# Substitutions in a minibinder against a RelE/ParE family toxin

Target, a type II toxin-antitoxin system RelE/ParE family toxin: MNWNIEYSKRANDFIEEHGIRERVRESIKNFILKITGLNINIDVKKLKGEWAGYYRIRKGKIRIILNPSIESKSIFVDVVDFRGNVYK

Starting binder: QPYPPNGERLRAYIFDTRAEANALLAEKGFPPLKTEAPVRLKNKNGTVYAYYDPKNKKWVVFFKEAPQ

Predicted starting complex, target first:
């Protein structure tokens, strides 16, 4: 199977700033596997309200907000950031 | 549906077999995978990052097409 993955400017900028491109790609690959039927355990939540149709994925400190389309086999990555930024 | 001008555009290929992954790599002008270790390669068609995922038993190829 093959999927098209595109990033918003803000998501791409965060990825570049923090050098996490491959970690983000791997998280997206695991999301694709889960939504296409593999029984894998990932930290994923379907969002509601103004984010309807979007999902939040977490892996370690990385949080990803993305919009998949199974019909077009495409994923739009809108946000990449770190969960909870402060331990003091 | 506008994309940012310099956003990454990426194709993820996921296969059950090394042979399928190698057929895709050959199509894109890359040498075959000889081991399960990750490889990063670049040619005039684009860049690849390819590896075997042992947990899910999948051969994964990320391909970023060169700008046209």
């Amino acid at each position: 199977m093959n999927w098209n993955i595109e990033y918003s400017k803000r998501a791409n900028d965060f990825i570049e700033e923090h050098g996490i491109r491959e970690r983000v790609r791997e998280s997206i690959k695991n999301f694709i596997l889960k939504i296409t039927g593999l029984n894998i355990n990932i930290d994923v939540k379907k969002l509601k309200g103004e984010w309807a149709g979007y999902y939040r994925i977490r892996k370690g400190k990385i949080r990803i907000i993305l919009n998949p389309s199974i019909e077009s086999k495409s994923i739009f990555v809108d946000v990449v950031d770190f969960r909870g930024n402060v331990y003091k | 549906q506008p994309y940012p001008p310099n956003g990454e555009r990426l194709r993820a290929y996921i296969f059950d077999t090394r042979a399928e992954a190698n057929a895709l790599l050959a199509e894109k002008g890359f040498p075959p995978l000889k081991t399960e270790a990750p490889v990063r390669l670049k040619n005039k068609n684009g860049t690849v990052y390819a590896y075997y995922d042992p947990k899910n038993k999948k051969w994964v190829v990320f391909f970023k097409e060169a700008p046209q």

Every structure and binding outcome here is predicted, and none is measured.

## Variant 1: Lys58Phe

Problem: Binder Lys58, in strand 4, rests against target Leu33 and Leu38. What outcome would you anticipate from Lys58Phe?

Solution: A large predicted decline, so the start remains the running best. The variant cannot be placed reliably. A rigid ring may fit these leucines less well than lysine's flexible chain.

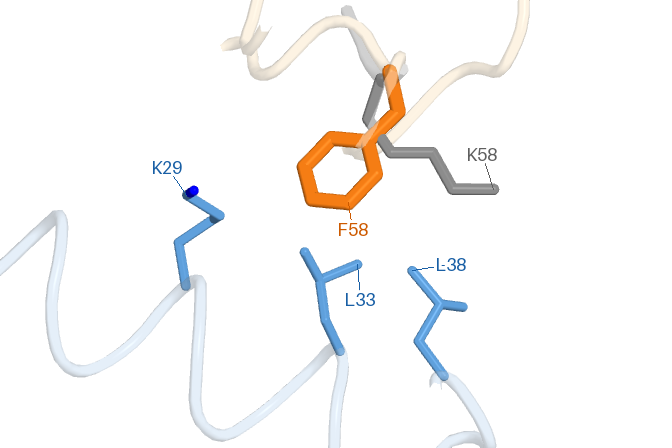
Lys58Phe overlaid on the earlier pose near target Leu33 and Leu38, with the old side chain gray, the new orange and target residues blue. In every panel, a dashed line is a polar contact in that particular model; the text counts only contacts that most of the models share.

## Variant 2: Phe62Leu

Problem: Binder Phe62, in strand 4, lies against target Arg25 and Lys29. Which way does predicted affinity move with Phe62Leu?

Solution: Sharply downward, and the start stays. Leucine only grazes Arg25, and contacts with target Glu22 and Phe76 disappear. The phenyl ring probably fits this helix better.

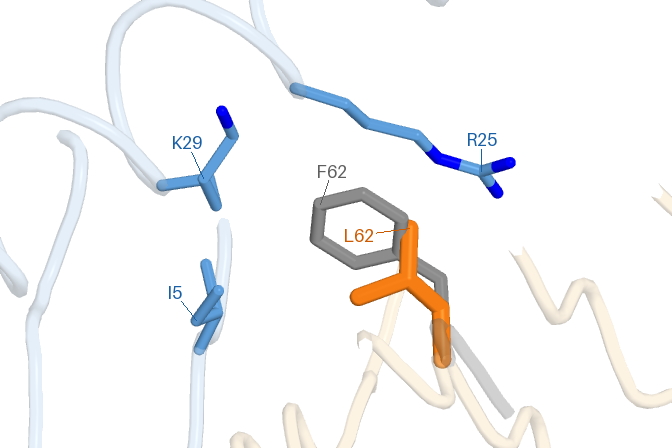
Phe62Leu beside target Ile5, Arg25 and Lys29.

## Variant 3: Tyr3Ser, Ala12Leu, Arg40Tyr

Problem: Binder loop residue Tyr3 touches target Glu6 and Phe76, Ala12 in strand 1 pairs backbones with target Trp3, and Arg40 in strand 2 salt-bridges target Glu22. Evaluate Tyr3Ser, Ala12Leu and Arg40Tyr: better, worse or equivalent?

Solution: A better predicted binder, and the new running best. Ser3 loses steady contact, Leu12 adds packing against target Ile5 and Lys29, and Tyr40 touches and hydrogen-bonds Glu22. Extra packing may help, but no substitution is isolated.

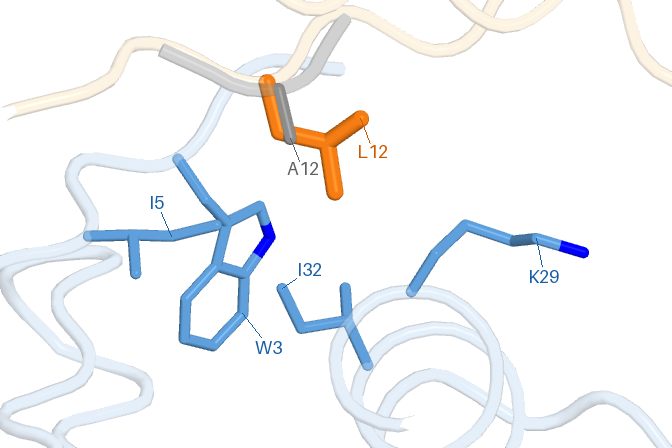
Ala12Leu beside target Trp3, Ile5 and Lys29.

## Variant 4: Ser3Tyr

Problem: Binder Ser3 has no steady partner. After Ser3Tyr, does predicted binding fall, rise or stay level?

Solution: It stays level, and serine is kept. Tyrosine regains target Glu6 and Phe76, suggesting that this patch contributes little.

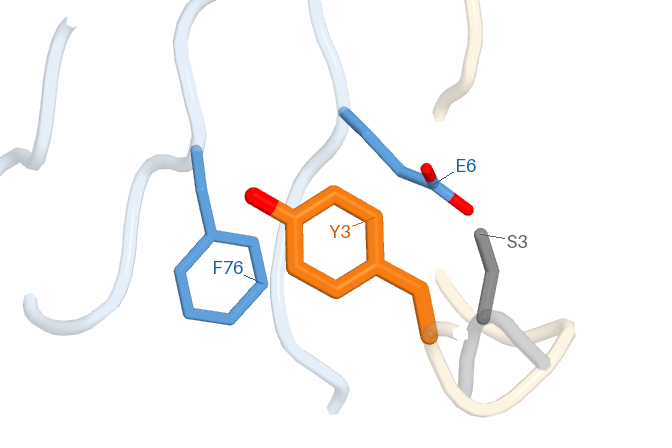
Ser3Tyr beside target Glu6 and Phe76.

## Variant 5: Glu8Val, Arg9Thr, Tyr51Gln

Problem: In binder strand 1, Glu8 pairs with target Tyr7 and salt-bridges Arg21 and Arg25, while Arg9 grazes target Ile5 and Glu6. Binder Tyr51, in strand 3, brushes target Glu26 and Lys29. Report the expected outcome of Glu8Val, Arg9Thr and Tyr51Gln.

Solution: Likely impaired, so the running best stands. Val8 keeps the backbone pairing without the salt bridges, Thr9 meets Glu6, and Gln51 skims Glu26. Lost charge pairing is one possible cause.

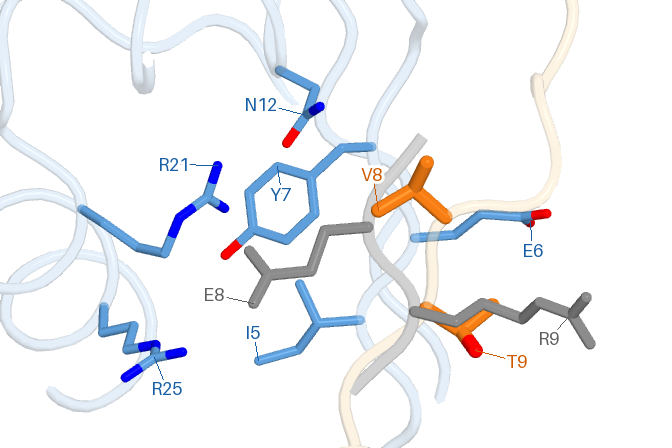
Glu8Val and Arg9Thr beside target Glu6, Tyr7, Arg21 and Arg25.

## Variant 6: Pro4Ile, Ile14Val, Phe62Ile

Problem: Binder loop residue Pro4 grazes target Ser8 and Lys9, Ile14 in strand 1 contacts target Met1 and Leu33, and Phe62 touches target Arg25. How does binding come through Pro4Ile, Ile14Val and Phe62Ile?

Solution: It is predicted to weaken greatly, and nothing is kept. Ile4 lacks a steady partner, Val14 and Ile62 retain their contacts, and binder Arg11 loses target Asn2. Given Phe62Leu, the missing ring is a plausible cause.

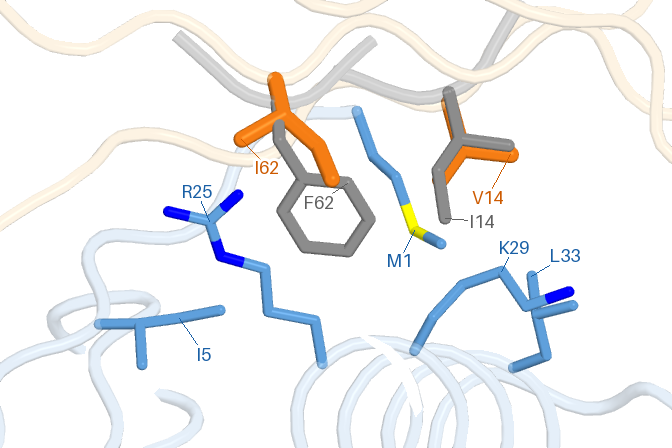
Ile14Val and Phe62Ile beside target Met1, Arg25 and Leu33.

## Variant 7: Ile14Leu

Problem: Binder Ile14 pairs backbones with target Met1 and nestles against Met1 and Leu33. What would you anticipate from Ile14Leu?

Solution: Essentially no predicted change, so isoleucine stays. Leucine keeps those contacts and adds target Lys29. This largely nonpolar patch seems to accept either shape.

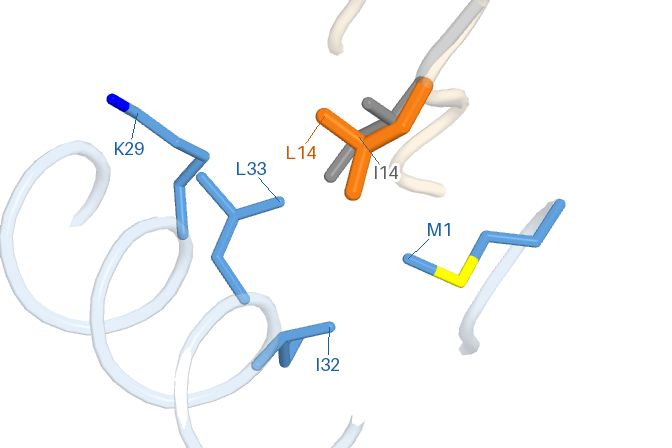
Ile14Leu beside target Met1, Lys29 and Leu33.

## Variant 8: Pro4Arg

Problem: Binder Pro4 only brushes target Ser8 and Lys9. Which way does predicted affinity move with Pro4Arg?

Solution: It stays put, and proline remains. Arg4 salt-bridges target Glu6, but a charge pair on a loop may gain little over contact with water.

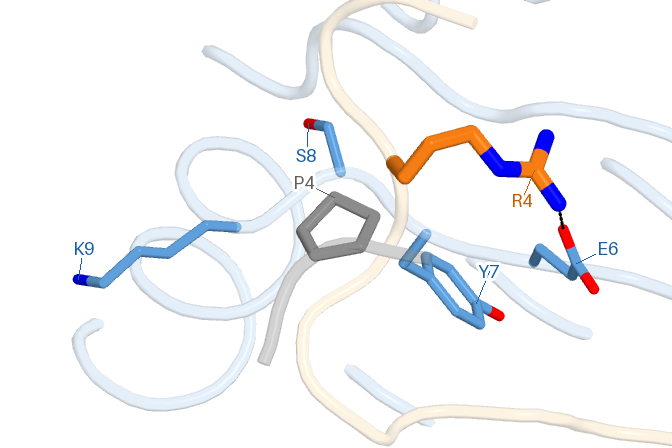
Pro4Arg beside target Glu6, Ser8 and Lys9.

## Variant 9: Gly7Ser, Arg11His, Asn56Tyr

Problem: In binder strand 1, Gly7 skims target Tyr7, Ser8 and Asn12, and Arg11 hydrogen-bonds target Asn2 and Asn4. Binder loop residue Asn56 touches target Leu33, Leu38 and Ile40. Evaluate Gly7Ser, Arg11His and Asn56Tyr: better, worse or equivalent?

Solution: Predicted equivalent, and none is carried forward. Ser7 has no steady contact, His11 retains only Asn4, and Tyr56 meets the same nonpolar residues. The effects may be small or may cancel.

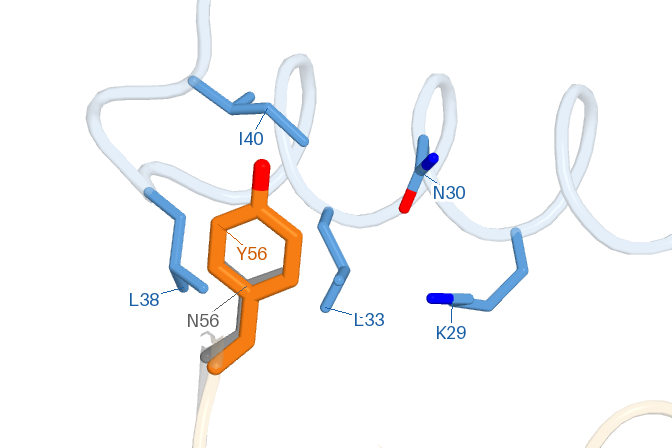
Asn56Tyr beside target Leu33, Leu38 and Ile40.

## Variant 10: Arg11Thr

Problem: Binder Arg11 lies against target Asn2 and hydrogen-bonds both it and Asn4. Report the expected outcome of Arg11Thr.

Solution: Likely much improved, making this the running best. Thr11 keeps only the Asn4 bond, as histidine does, so contacts do not explain the gain. Threonine's preference for β-strands may steady the pairing strand.

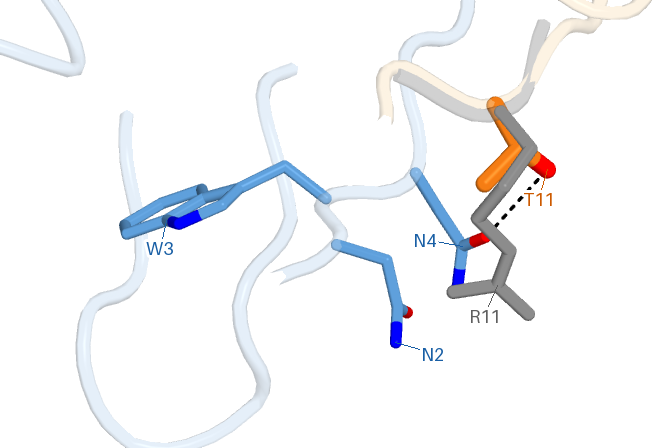
Arg11Thr beside target Asn2, Trp3 and Asn4.

## Variant 11: Leu12Tyr, Ile14His, Phe62Glu

Problem: The binder's Leu12 side chain touches target Ile5 and Lys29, Ile14 meets target Met1 and Leu33, and Phe62 meets target Arg25. How does binding come through Leu12Tyr, Ile14His and Phe62Glu?

Solution: It is predicted to weaken greatly, and the running best stands. No dependable pose emerges. More polar side chains probably disrupt the nonpolar packing, though their separate effects are unknown.

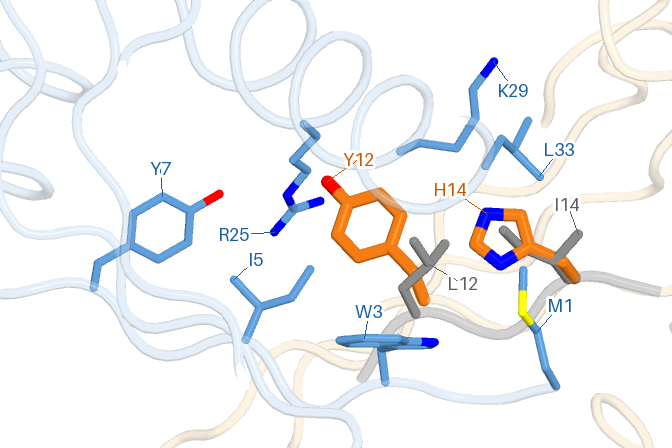
Leu12Tyr and Ile14His overlaid on the earlier pose near target Met1, Ile5 and Leu33.

## Variant 12: Pro5Tyr, Leu10Glu, Leu12Ala

Problem: Binder loop residue Pro5 has no steady partner, Leu10 in strand 1 touches target Ile5, Tyr7 and Arg25, and Leu12 touches target Ile5 and Lys29. What would you anticipate from Pro5Tyr, Leu10Glu and Leu12Ala?

Solution: A predicted improvement, and all three join the running best. Glu10 hydrogen-bonds Tyr7 and salt-bridges Arg25, while binder Glu8 loses its salt bridges. Tyr5 grazes target Ser8 and Lys9, and Ala12 keeps only its backbone pairing. Glutamate plausibly suits this basic patch, but its effect is not isolated.

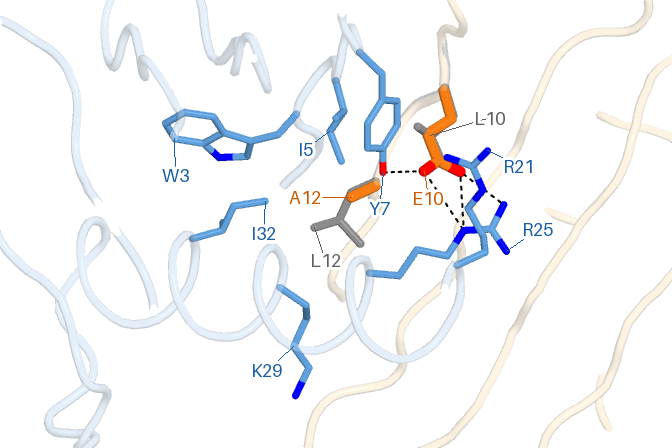
Leu10Glu and Leu12Ala beside target Ile5, Tyr7 and Arg25.

## Variant 13: Ile14Leu

Problem: Binder Ile14 now contacts target Met1, Lys29, Ile32 and Leu33. Which way does predicted affinity move with Ile14Leu?

Solution: It stays about level, so isoleucine remains. Leucine reaches the same residues, again suggesting that either isomer fits.

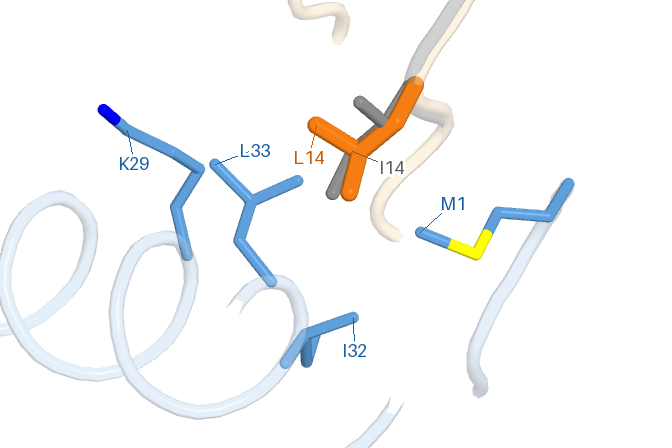
Ile14Leu beside target Met1, Lys29, Ile32 and Leu33.

## Variant 14: Arg9Pro, Ala12Glu, Phe62Tyr

Problem: Binder Arg9 salt-bridges target Glu6, Ala12 pairs with target Trp3, and Phe62 rests against target Ile5 and Arg25. Evaluate Arg9Pro, Ala12Glu and Phe62Tyr: better, worse or equivalent?

Solution: A far worse predicted binder, which is set aside. Pro9 loses the salt bridge, and Tyr62 touches target Arg21 and hydrogen-bonds Arg25. Glu12 bonds to target Ile5, Tyr7 and Arg25, the former partners of binder Glu10. The strand appears to slip, perhaps helped by proline's poor fit in sheets.

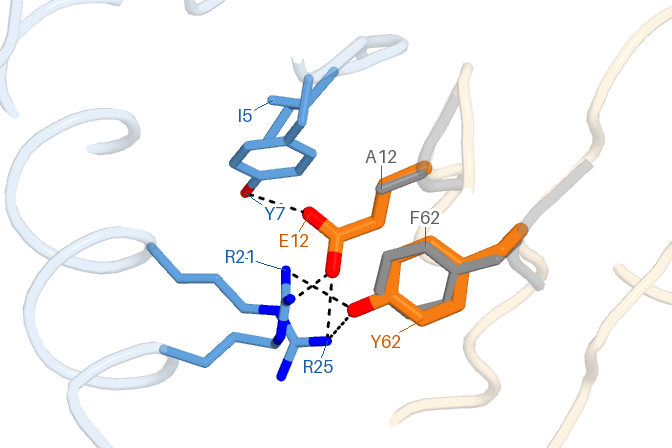
Ala12Glu and Phe62Tyr near target Ile5, Tyr7, Arg21 and Arg25, with the old binder overlaid on the new pose.

## Variant 15: Arg9Lys, Glu10Gln, Asp53Leu

Problem: Binder Arg9, Glu10 and Asp53 salt-bridge target Glu6, Arg25 and Lys29, respectively. Asp53, in strand 3, also sits near the like charge of target Glu26. After Arg9Lys, Glu10Gln and Asp53Leu, does predicted binding fall, rise or stay level?

Solution: It falls steeply, and the running best stands. The variant has no reliable placement. Removing acids that face the target's basic side chains may outweigh any relief of repulsion.

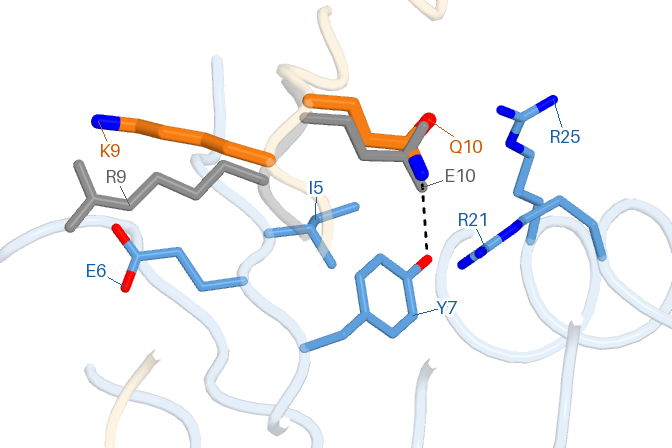
Glu10Gln and Arg9Lys beside target Glu6, Tyr7 and Arg25.

## Variant 16: Asn6Trp, Glu10Asp, Ile14Leu

Problem: Binder loop residue Asn6 hydrogen-bonds target Glu6, Glu10 engages target Ile5, Tyr7 and Arg25, and Ile14 sits by target Met1 and Leu33. Report the expected outcome of Asn6Trp, Glu10Asp and Ile14Leu.

Solution: Likely much impaired, and nothing is kept. The pose changes: Trp6 grazes target Arg10 and Val79, Asp10 salt-bridges target Lys9, and Leu14 loses steady contact. Since Ile14Leu alone is tolerated, the shorter acid or bulky tryptophan seems the likelier cause.

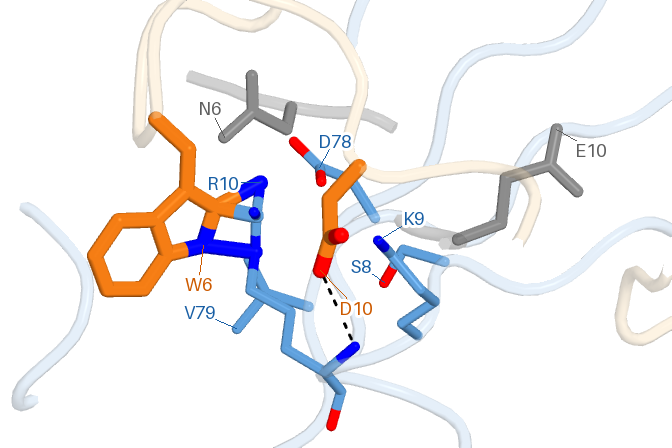
Glu10Asp and Asn6Trp near target Lys9, Arg10 and Val79, with the old binder overlaid on the new pose.

## The design with Tyr3Ser, Pro5Tyr, Leu10Glu, Arg11Thr and Arg40Tyr

Variant 12 is the overall best, with a confidently modelled interface and far better predicted binding than the start.

Its sequence: QPSPYNGERETAYIFDTRAEANALLAEKGFPPLKTEAPVYLKNKNGTVYAYYDPKNKKWVVFFKEAPQ

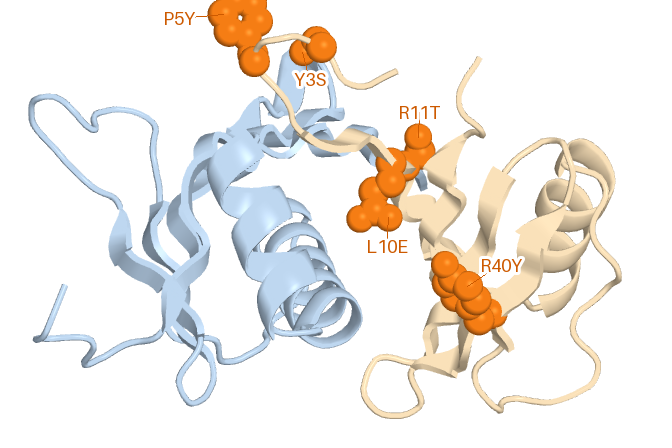
The final complex, with the target pale blue, the binder pale orange and side chains differing from the start as orange spheres.

The predictions favor a binder whose strand 1 pairs with the target's N-terminal strand through the backbones of binder positions 7, 8, 10, 12 and 14. Threonine at 11 is the best-supported gain, and position 14 takes isoleucine or leucine against target Met1 and Leu33. Single substitutions also support keeping binder Phe62 against target Ile5 and Arg25, and binder Lys58 against target Leu33.

Combined substitutions suggest, less firmly, matching charges: binder Arg9 to target Glu6, binder Glu10 to target Arg25, and binder Asp53 to target Lys29. Added loop contacts at binder positions 3 and 4 bring no predicted benefit. The predictions disfavor phenylalanine at 58, leucine at 62, and combinations that remove interface acids, make the nonpolar contacts polar or shift the strand pairing.